Engineer: The target is a bacterial class I SAM-dependent methyltransferase: MQEVIVDLERAKFFDELSGRWDNNGPSPEADVVLTFLRKLNIDSNKNVLDVGTGTGMLVPHIFSFHPARLIAMDLSACMLGKFREKHSSRFSAKLEILQGDVHSLNLPDATVDIAICNGVYPHFYDKLLALSQLRRVLKKGGILAVNHFAGREFVNSIHGSSSHDLIRRDLLDPAMMVSETIAGCGFHVQEWRDDATEYYLIAEKI

The starting nanobody, numbered sequentially, is: EVQLVESGGGLVQAGGSLRLSCVASGIDSNLDVAAWYRQPPGNERDWVATIPGDGTNPADSVKGRFTVSRDNAKNTLYLQMNSLEPEDTATYYCWDYFRHIWGQGTLVTVSS

Predicted complex (target, then binder):
Amino acid sequence: MQEVIVDLERAKFFDELSGRWDNNGPSPEADVVLTFLRKLNIDSNKNVLDVGTGTGMLVPHIFSFHPARLIAMDLSACMLGKFREKHSSRFSAKLEILQGDVHSLNLPDATVDIAICNGVYPHFYDKLLALSQLRRVLKKGGILAVNHFAGREFVNSIHGSSSHDLIRRDLLDPAMMVSETIAGCGFHVQEWRDDATEYYLIAEKI
Amino acid sequence: EVQLVESGGGLVQAGGSLRLSCVASGIDSNLDVAAWYRQPPGNERDWVATIPGDGTNPADSVKGRFTVSRDNAKNTLYLQMNSLEPEDTATYYCWDYFRHIWGQGTLVTVSS
Repeated sequence: MQEVIVDLERAKFFDELSGRWDNNGPSPEADVVLTFLRKLNIDSNKNVLDVGTGTGMLVPHIFSFHPARLIAMDLSACMLGKFREKHSSRFSAKLEILQGDVHSLNLPDATVDIAICNGVYPHFYDKLLALSQLRRVLKKGGILAVNHFAGREFVNSIHGSSSHDLIRRDLLDPAMMVSETIAGCGFHVQEWRDDATEYYLIAEKI
Repeated sequence: EVQLVESGGGLVQAGGSLRLSCVASGIDSNLDVAAWYRQPPGNERDWVATIPGDGTNPADSVKGRFTVSRDNAKNTLYLQMNSLEPEDTATYYCWDYFRHIWGQGTLVTVSS
């Protein structure tokens, strides 16, 4: 089956950014990341999808919960090149790496227990299509998480100051509006936060 | 152990200027990714400006008047505030992205 990359413009942008990723994209400390991940109930019975994994910032933290399997997906081949350098030898038994586009996921229906969209949701150019694909690959009762490790205005200031026109338009909407969109796509939104320093939504596939 | 300390606040007349500083203290601290926020009396904390990125796209209400900068040698974040207005009266905080911690805040009062 042929792999399809729908958003070629963002794929190119992130390929170019990968050369400078250490300069622009440090992760917060482990405690901050783990506090979020604990909300998702990752354990040895869970297949996890990390959407927009980049160079794999979440990967070692997700594996500290011992999931059954982790699928790490990114649009950018160059980002995944750096990802493989960092992680493949250590986690290879349970780690699957997928170059793909969330708008056309090459994964079977009802395969995933938890899908994590960390730092990626505003980059979905068709949010309804992306959510329908995520819903399709999630099992009934599966969890969708949308997260940024900062508040909405912080994130939007980074995107809005970009020299690249398409990234300047990739702004986070208020979480209340995103929760309504997610709910309209066949999810029950369990929790959301949109305050000075936190932005996340956690939803269950109906 | 790790603390953020803001300073440079005070009373200033409208049209005036102040420069705020935020210094990270404690073992192995840095402020490579951080932001300024402010809390007007009786209100929630509002975002003002972010480092890094270009650090030059502050909140619309202060655009053109406030500038953020950083001195890596001193591990210090600055907020230069010009053309101050009474509506800028607030406690100003810095926030560290890595540790998700706040400073104690420094009060800025702008008199009309």

Analyst: All structures and binding effects here are computed rather than measured, and could be mistaken.

Engineer: Does Y97W+F98Y in the binder's CDR3 favour binding or disfavour it?

Analyst: It strongly disfavours predicted binding. Y97 originally packs against the target's P28, F149, A150 and F154, while F98 rests on target P26 and forms a backbone hydrogen bond with E29. The variant has no reliable pose. The larger side chains may not fit, but neither can be blamed individually.

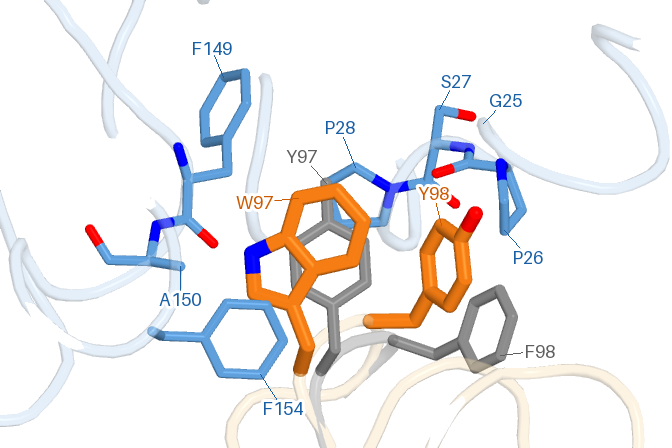
Y97W+F98Y overlaid on the earlier pose near target P26, P28, F149 and F154, with old side chains gray, new ones orange and target residues blue. Each close-up shows one of several predicted models, with close polar atoms joined by dashes; the text follows the consensus of the predictions, so the two can differ.

Engineer: Would you keep the G53L variant or drop it?

Analyst: Keep it; modelled binding improves. This CDR2 glycine makes no lasting contact, whereas leucine brushes target N24. Binder T50 loses target I158, so the contacts explain little, though leucine may cover some extra surface. This becomes the incumbent.

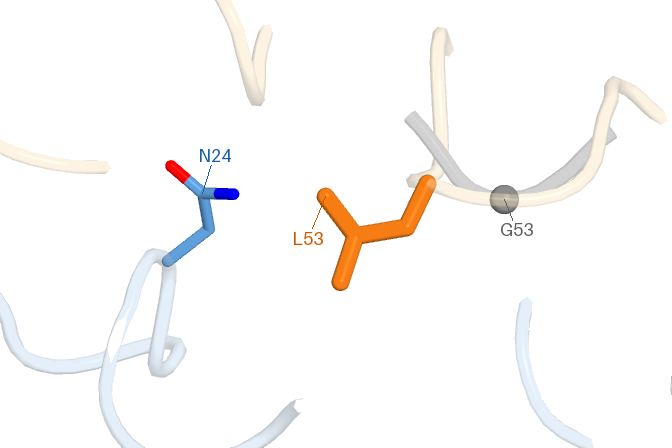
G53L beside target N24.

Engineer: Is P52A, next door, an upgrade?

Analyst: Yes, a predicted upgrade, so it joins G53L. Proline grazes target I158, and alanine grazes both I158 and S161. Binder V33 and T50 pick up I158, while some packing on target F154, A196 and T197 is lost. Removing proline's constraint may let CDR2 settle against the target helix.

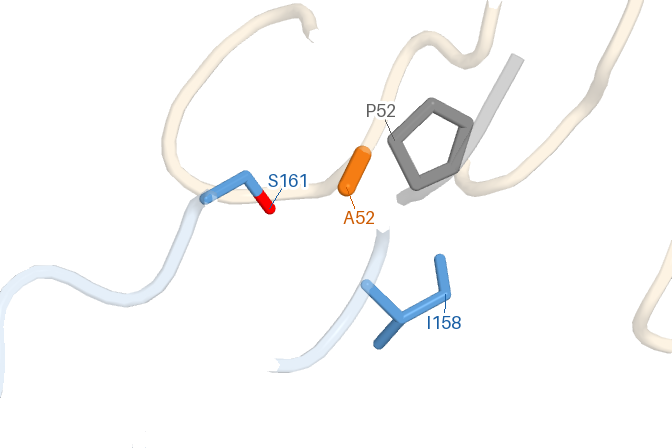
P52A near target I158 and S161.

Engineer: Does A52T+F98P help binding or hinder it?

Analyst: It is predicted to help, and both mutations enter the incumbent. Threonine packs on target I158, which alanine only skims. F98, by now against target G25 and P26 with a backbone hydrogen bond to S27, gives way to a proline that keeps P26 and bonds to E29's backbone. The pose shifts, and binder L53 settles on N24. This comparison cannot divide the credit.

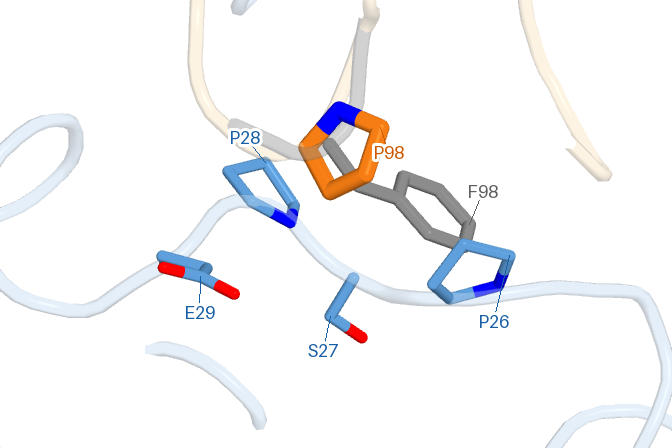
F98P by target P26, S27, P28 and E29, with the old binder overlaid on the new pose.

Engineer: Would you keep or drop H100F in CDR3?

Analyst: Drop it; predicted binding suffers badly. Histidine packs on target V32 and F149 and hydrogen-bonds to F149's backbone. Phenylalanine touches S27, P28 and F149 but cannot make that bond. The pose moves, also breaking binder Y37's hydrogen bond to target A196. The ring's polar nitrogen probably helps position the loop.

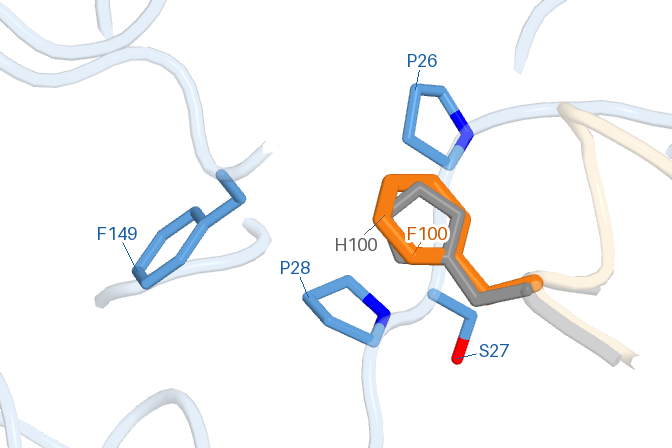
H100F near target S27, P28 and F149, with the old binder overlaid on the new pose.

Engineer: Is Y97N+R99I an upgrade?

Analyst: No, a large computed downgrade. Asparagine retains only target F154 from tyrosine's broad contact patch. Isoleucine merely brushes target E29, where arginine forms a salt bridge. Lost packing and lost charge pairing could both contribute.

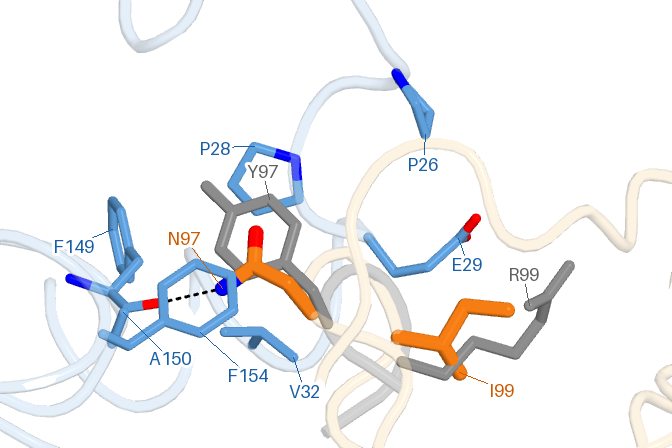
Y97N+R99I among target P28, E29, F149, A150 and F154.

Engineer: Does the reversion P98F favour binding or disfavour it?

Analyst: It heavily disfavours binding in the predictions. Phenylalanine again lies on target G25 and P26, trading proline's backbone bond with E29 for one with S27. The pose shifts, and binder Y37 loses its bond to target A196. With T52 unchanged, this shows that proline matters in this background, perhaps because a bulky ring displaces the loop.

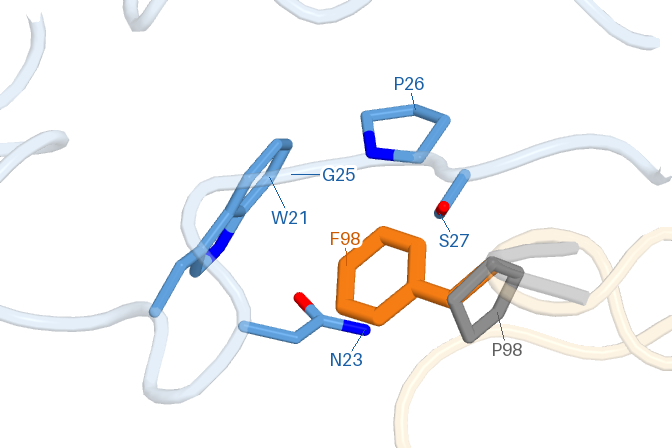
P98F against target G25, P26 and S27, with the old binder overlaid on the new pose.

Engineer: Do you keep or drop W95D, at the base of CDR3?

Analyst: Drop it; expected binding falls sharply. Tryptophan spans target A150, F154 and T197, while aspartate holds no stable contact, and the binder repositions. A small charged group seems a poor replacement for a broad ring on this largely nonpolar patch.

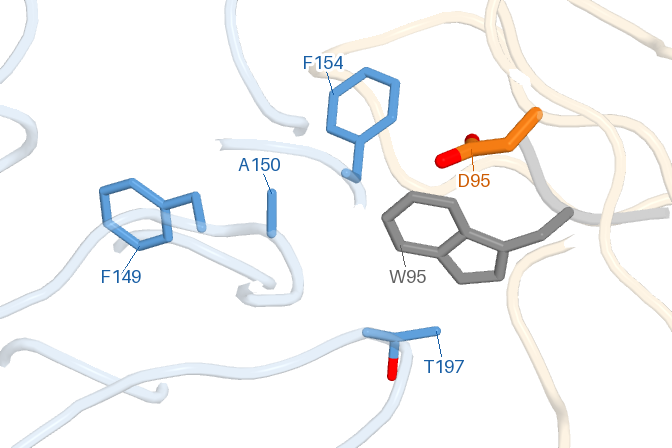
W95D facing target A150, F154 and T197.

Engineer: Is D32V in CDR1 an upgrade?

Analyst: No, a predicted downgrade. Aspartate just grazes target P26, and valine just grazes N24. Elsewhere, binder L53 leaves target G25 and binder R99 loses its salt bridge with E29. The aspartate may support neighbouring loops, since its direct contact explains little.

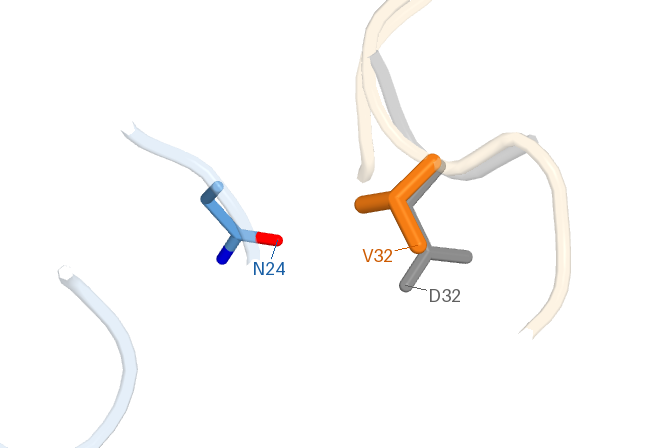
D32V near target N24, with the old binder overlaid on the new pose.

Engineer: Does Y97D work for binding or against it?

Analyst: Strongly against it, as modelled. Tyrosine's packing dwindles to a faint touch on target F149. Binder W95 also loses target A150, and the R99 salt bridge disappears. A carboxylate is probably costly to bury among these nonpolar residues.

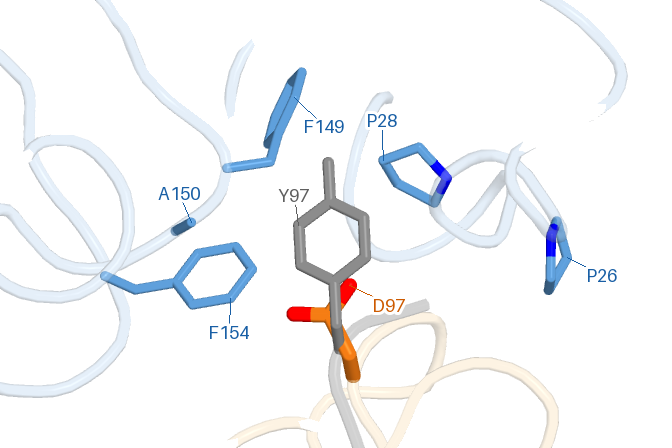
Y97D amid target P28, F149, A150 and F154.

Engineer: Would you keep the R99K variant or drop it?

Analyst: Either way; predicted binding hardly shifts, and the incumbent retains arginine. Lysine preserves both the packing and the salt bridge with target E29, suggesting that either long, positive side chain serves.

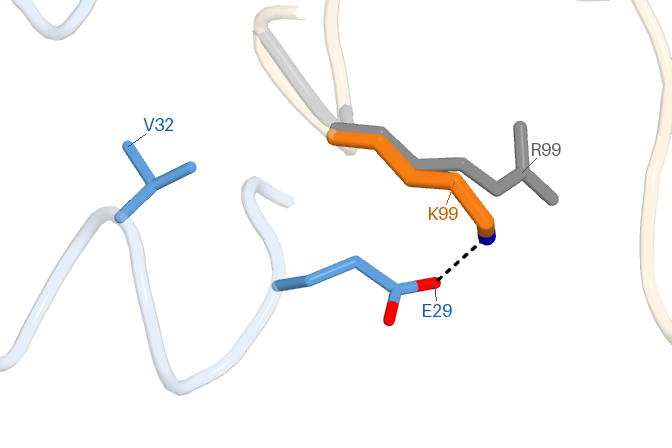
R99K beside target E29 and V32.

Engineer: Is D54L+Y97M an upgrade?

Analyst: No, a steep downgrade in the predictions. In CDR2, leucine packs on target N24 but gives up aspartate's salt bridge with R20. Methionine, though hydrophobic, keeps only F154 of tyrosine's target partners. Either loss could be responsible.

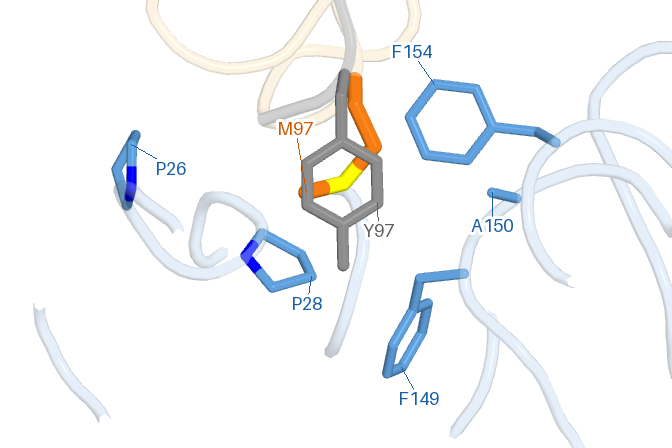
Y97M near target P28, F149, A150 and F154.

Engineer: Does P98V favour binding or disfavour it?

Analyst: Neither, the predictions suggest, so proline stays. Valine likewise packs on target P26 and keeps the backbone bond with E29. Set against phenylalanine, this implies that compactness matters more than proline's ring.

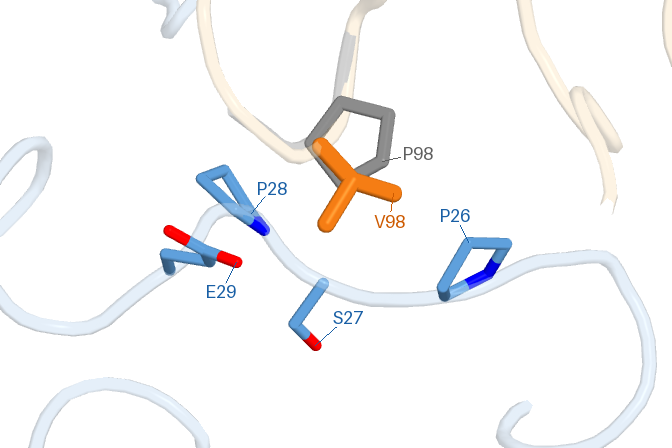
P98V alongside target P26 and E29.

Engineer: Would you keep or drop T50I in CDR2?

Analyst: Drop it; computed binding is much weaker. Both residues pack on target F154, but isoleucine lacks the hydroxyl that hydrogen-bonds to S157. Binder T52 also loses target I158, and binder D46 comes near the similarly charged target E153. A small polar residue seems to seat the binder better here.

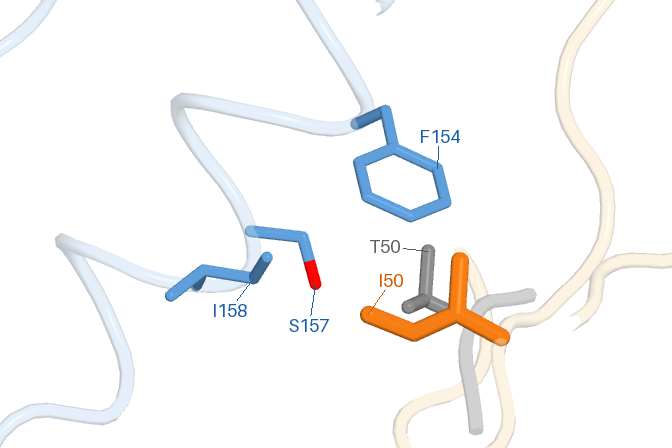
T50I against target F154, S157 and I158.

Engineer: Is Y97G an upgrade?

Analyst: No, a major predicted downgrade. Without the ring, only a glancing contact with target F154 remains. Binder L53 also loses target N24 and G25, and binder W95 loses T197. As glycine adds no charge, the tyrosine's packing itself appears important, though extra loop flexibility may also hurt.

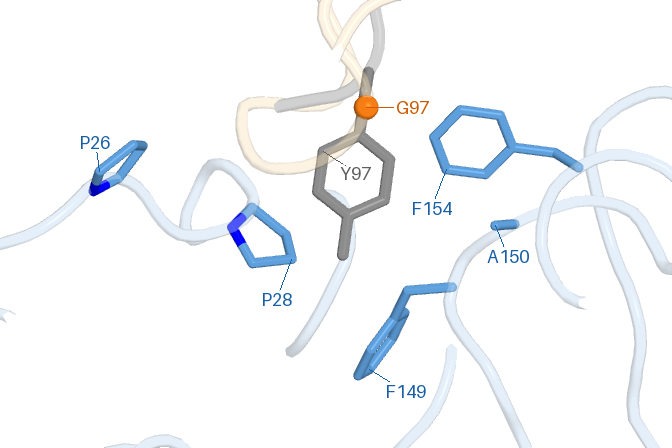
Y97G near target P28, F149, A150 and F154.

Engineer: Does N57S in CDR2 help binding or hinder it?

Analyst: Neither, it seems from the predictions, so asparagine stays. Both residues pack on target S157 and hydrogen-bond to its backbone, so either small polar side chain appears adequate.

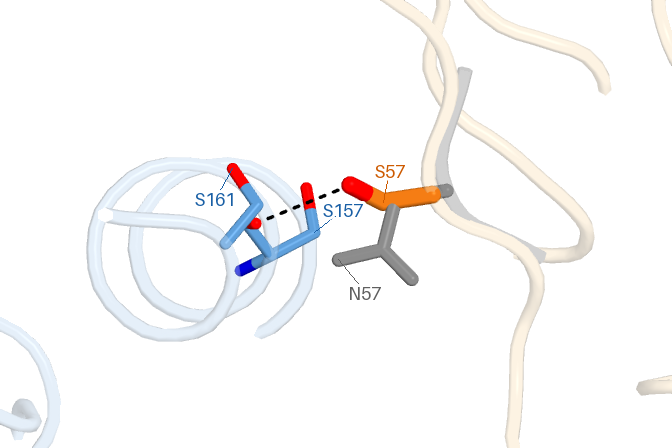
N57S beside target S157 and S161.

Engineer: Which design comes out best?

Analyst: The one carrying P52T+G53L+F98P relative to the start, with far better predicted binding and a confidently modelled interface: EVQLVESGGGLVQAGGSLRLSCVASGIDSNLDVAAWYRQPPGNERDWVATITLDGTNPADSVKGRFTVSRDNAKNTLYLQMNSLEPEDTATYYCWDYPRHIWGQGTLVTVSS

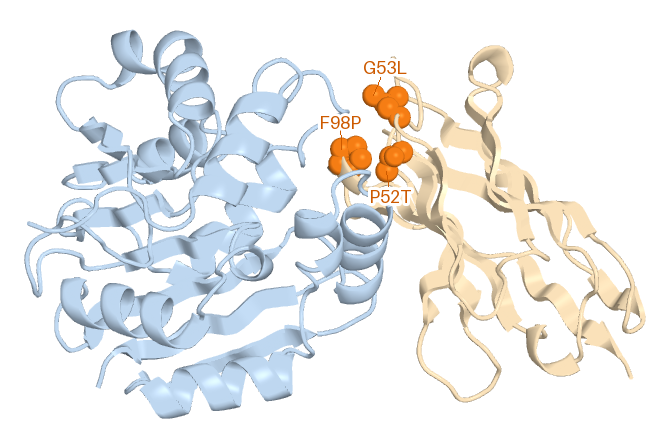
The final complex, with the target pale blue, the binder pale orange and side chains differing from the start as orange spheres.

Engineer: What does this target want from a binder?

Analyst: The predictions favour binder W95 and Y97 as an aromatic core over the target patch around F149, A150 and F154. They favour hydrogen bonds from binder H100 to target F149's backbone and from binder T50 to target S157, with a positive residue at 99 facing target E29. Binder position 98 suits compact proline or valine, and 57 accepts asparagine or serine. Binder T52 on target I158 and L53 on N24 and G25 extend the packing, while D54 pairs with target R20, though its separate value is untested.

They disfavour shrinking or charging the aromatic core, a bulky ring at binder position 98, and nonpolar replacements for binder T50, H100 or D32.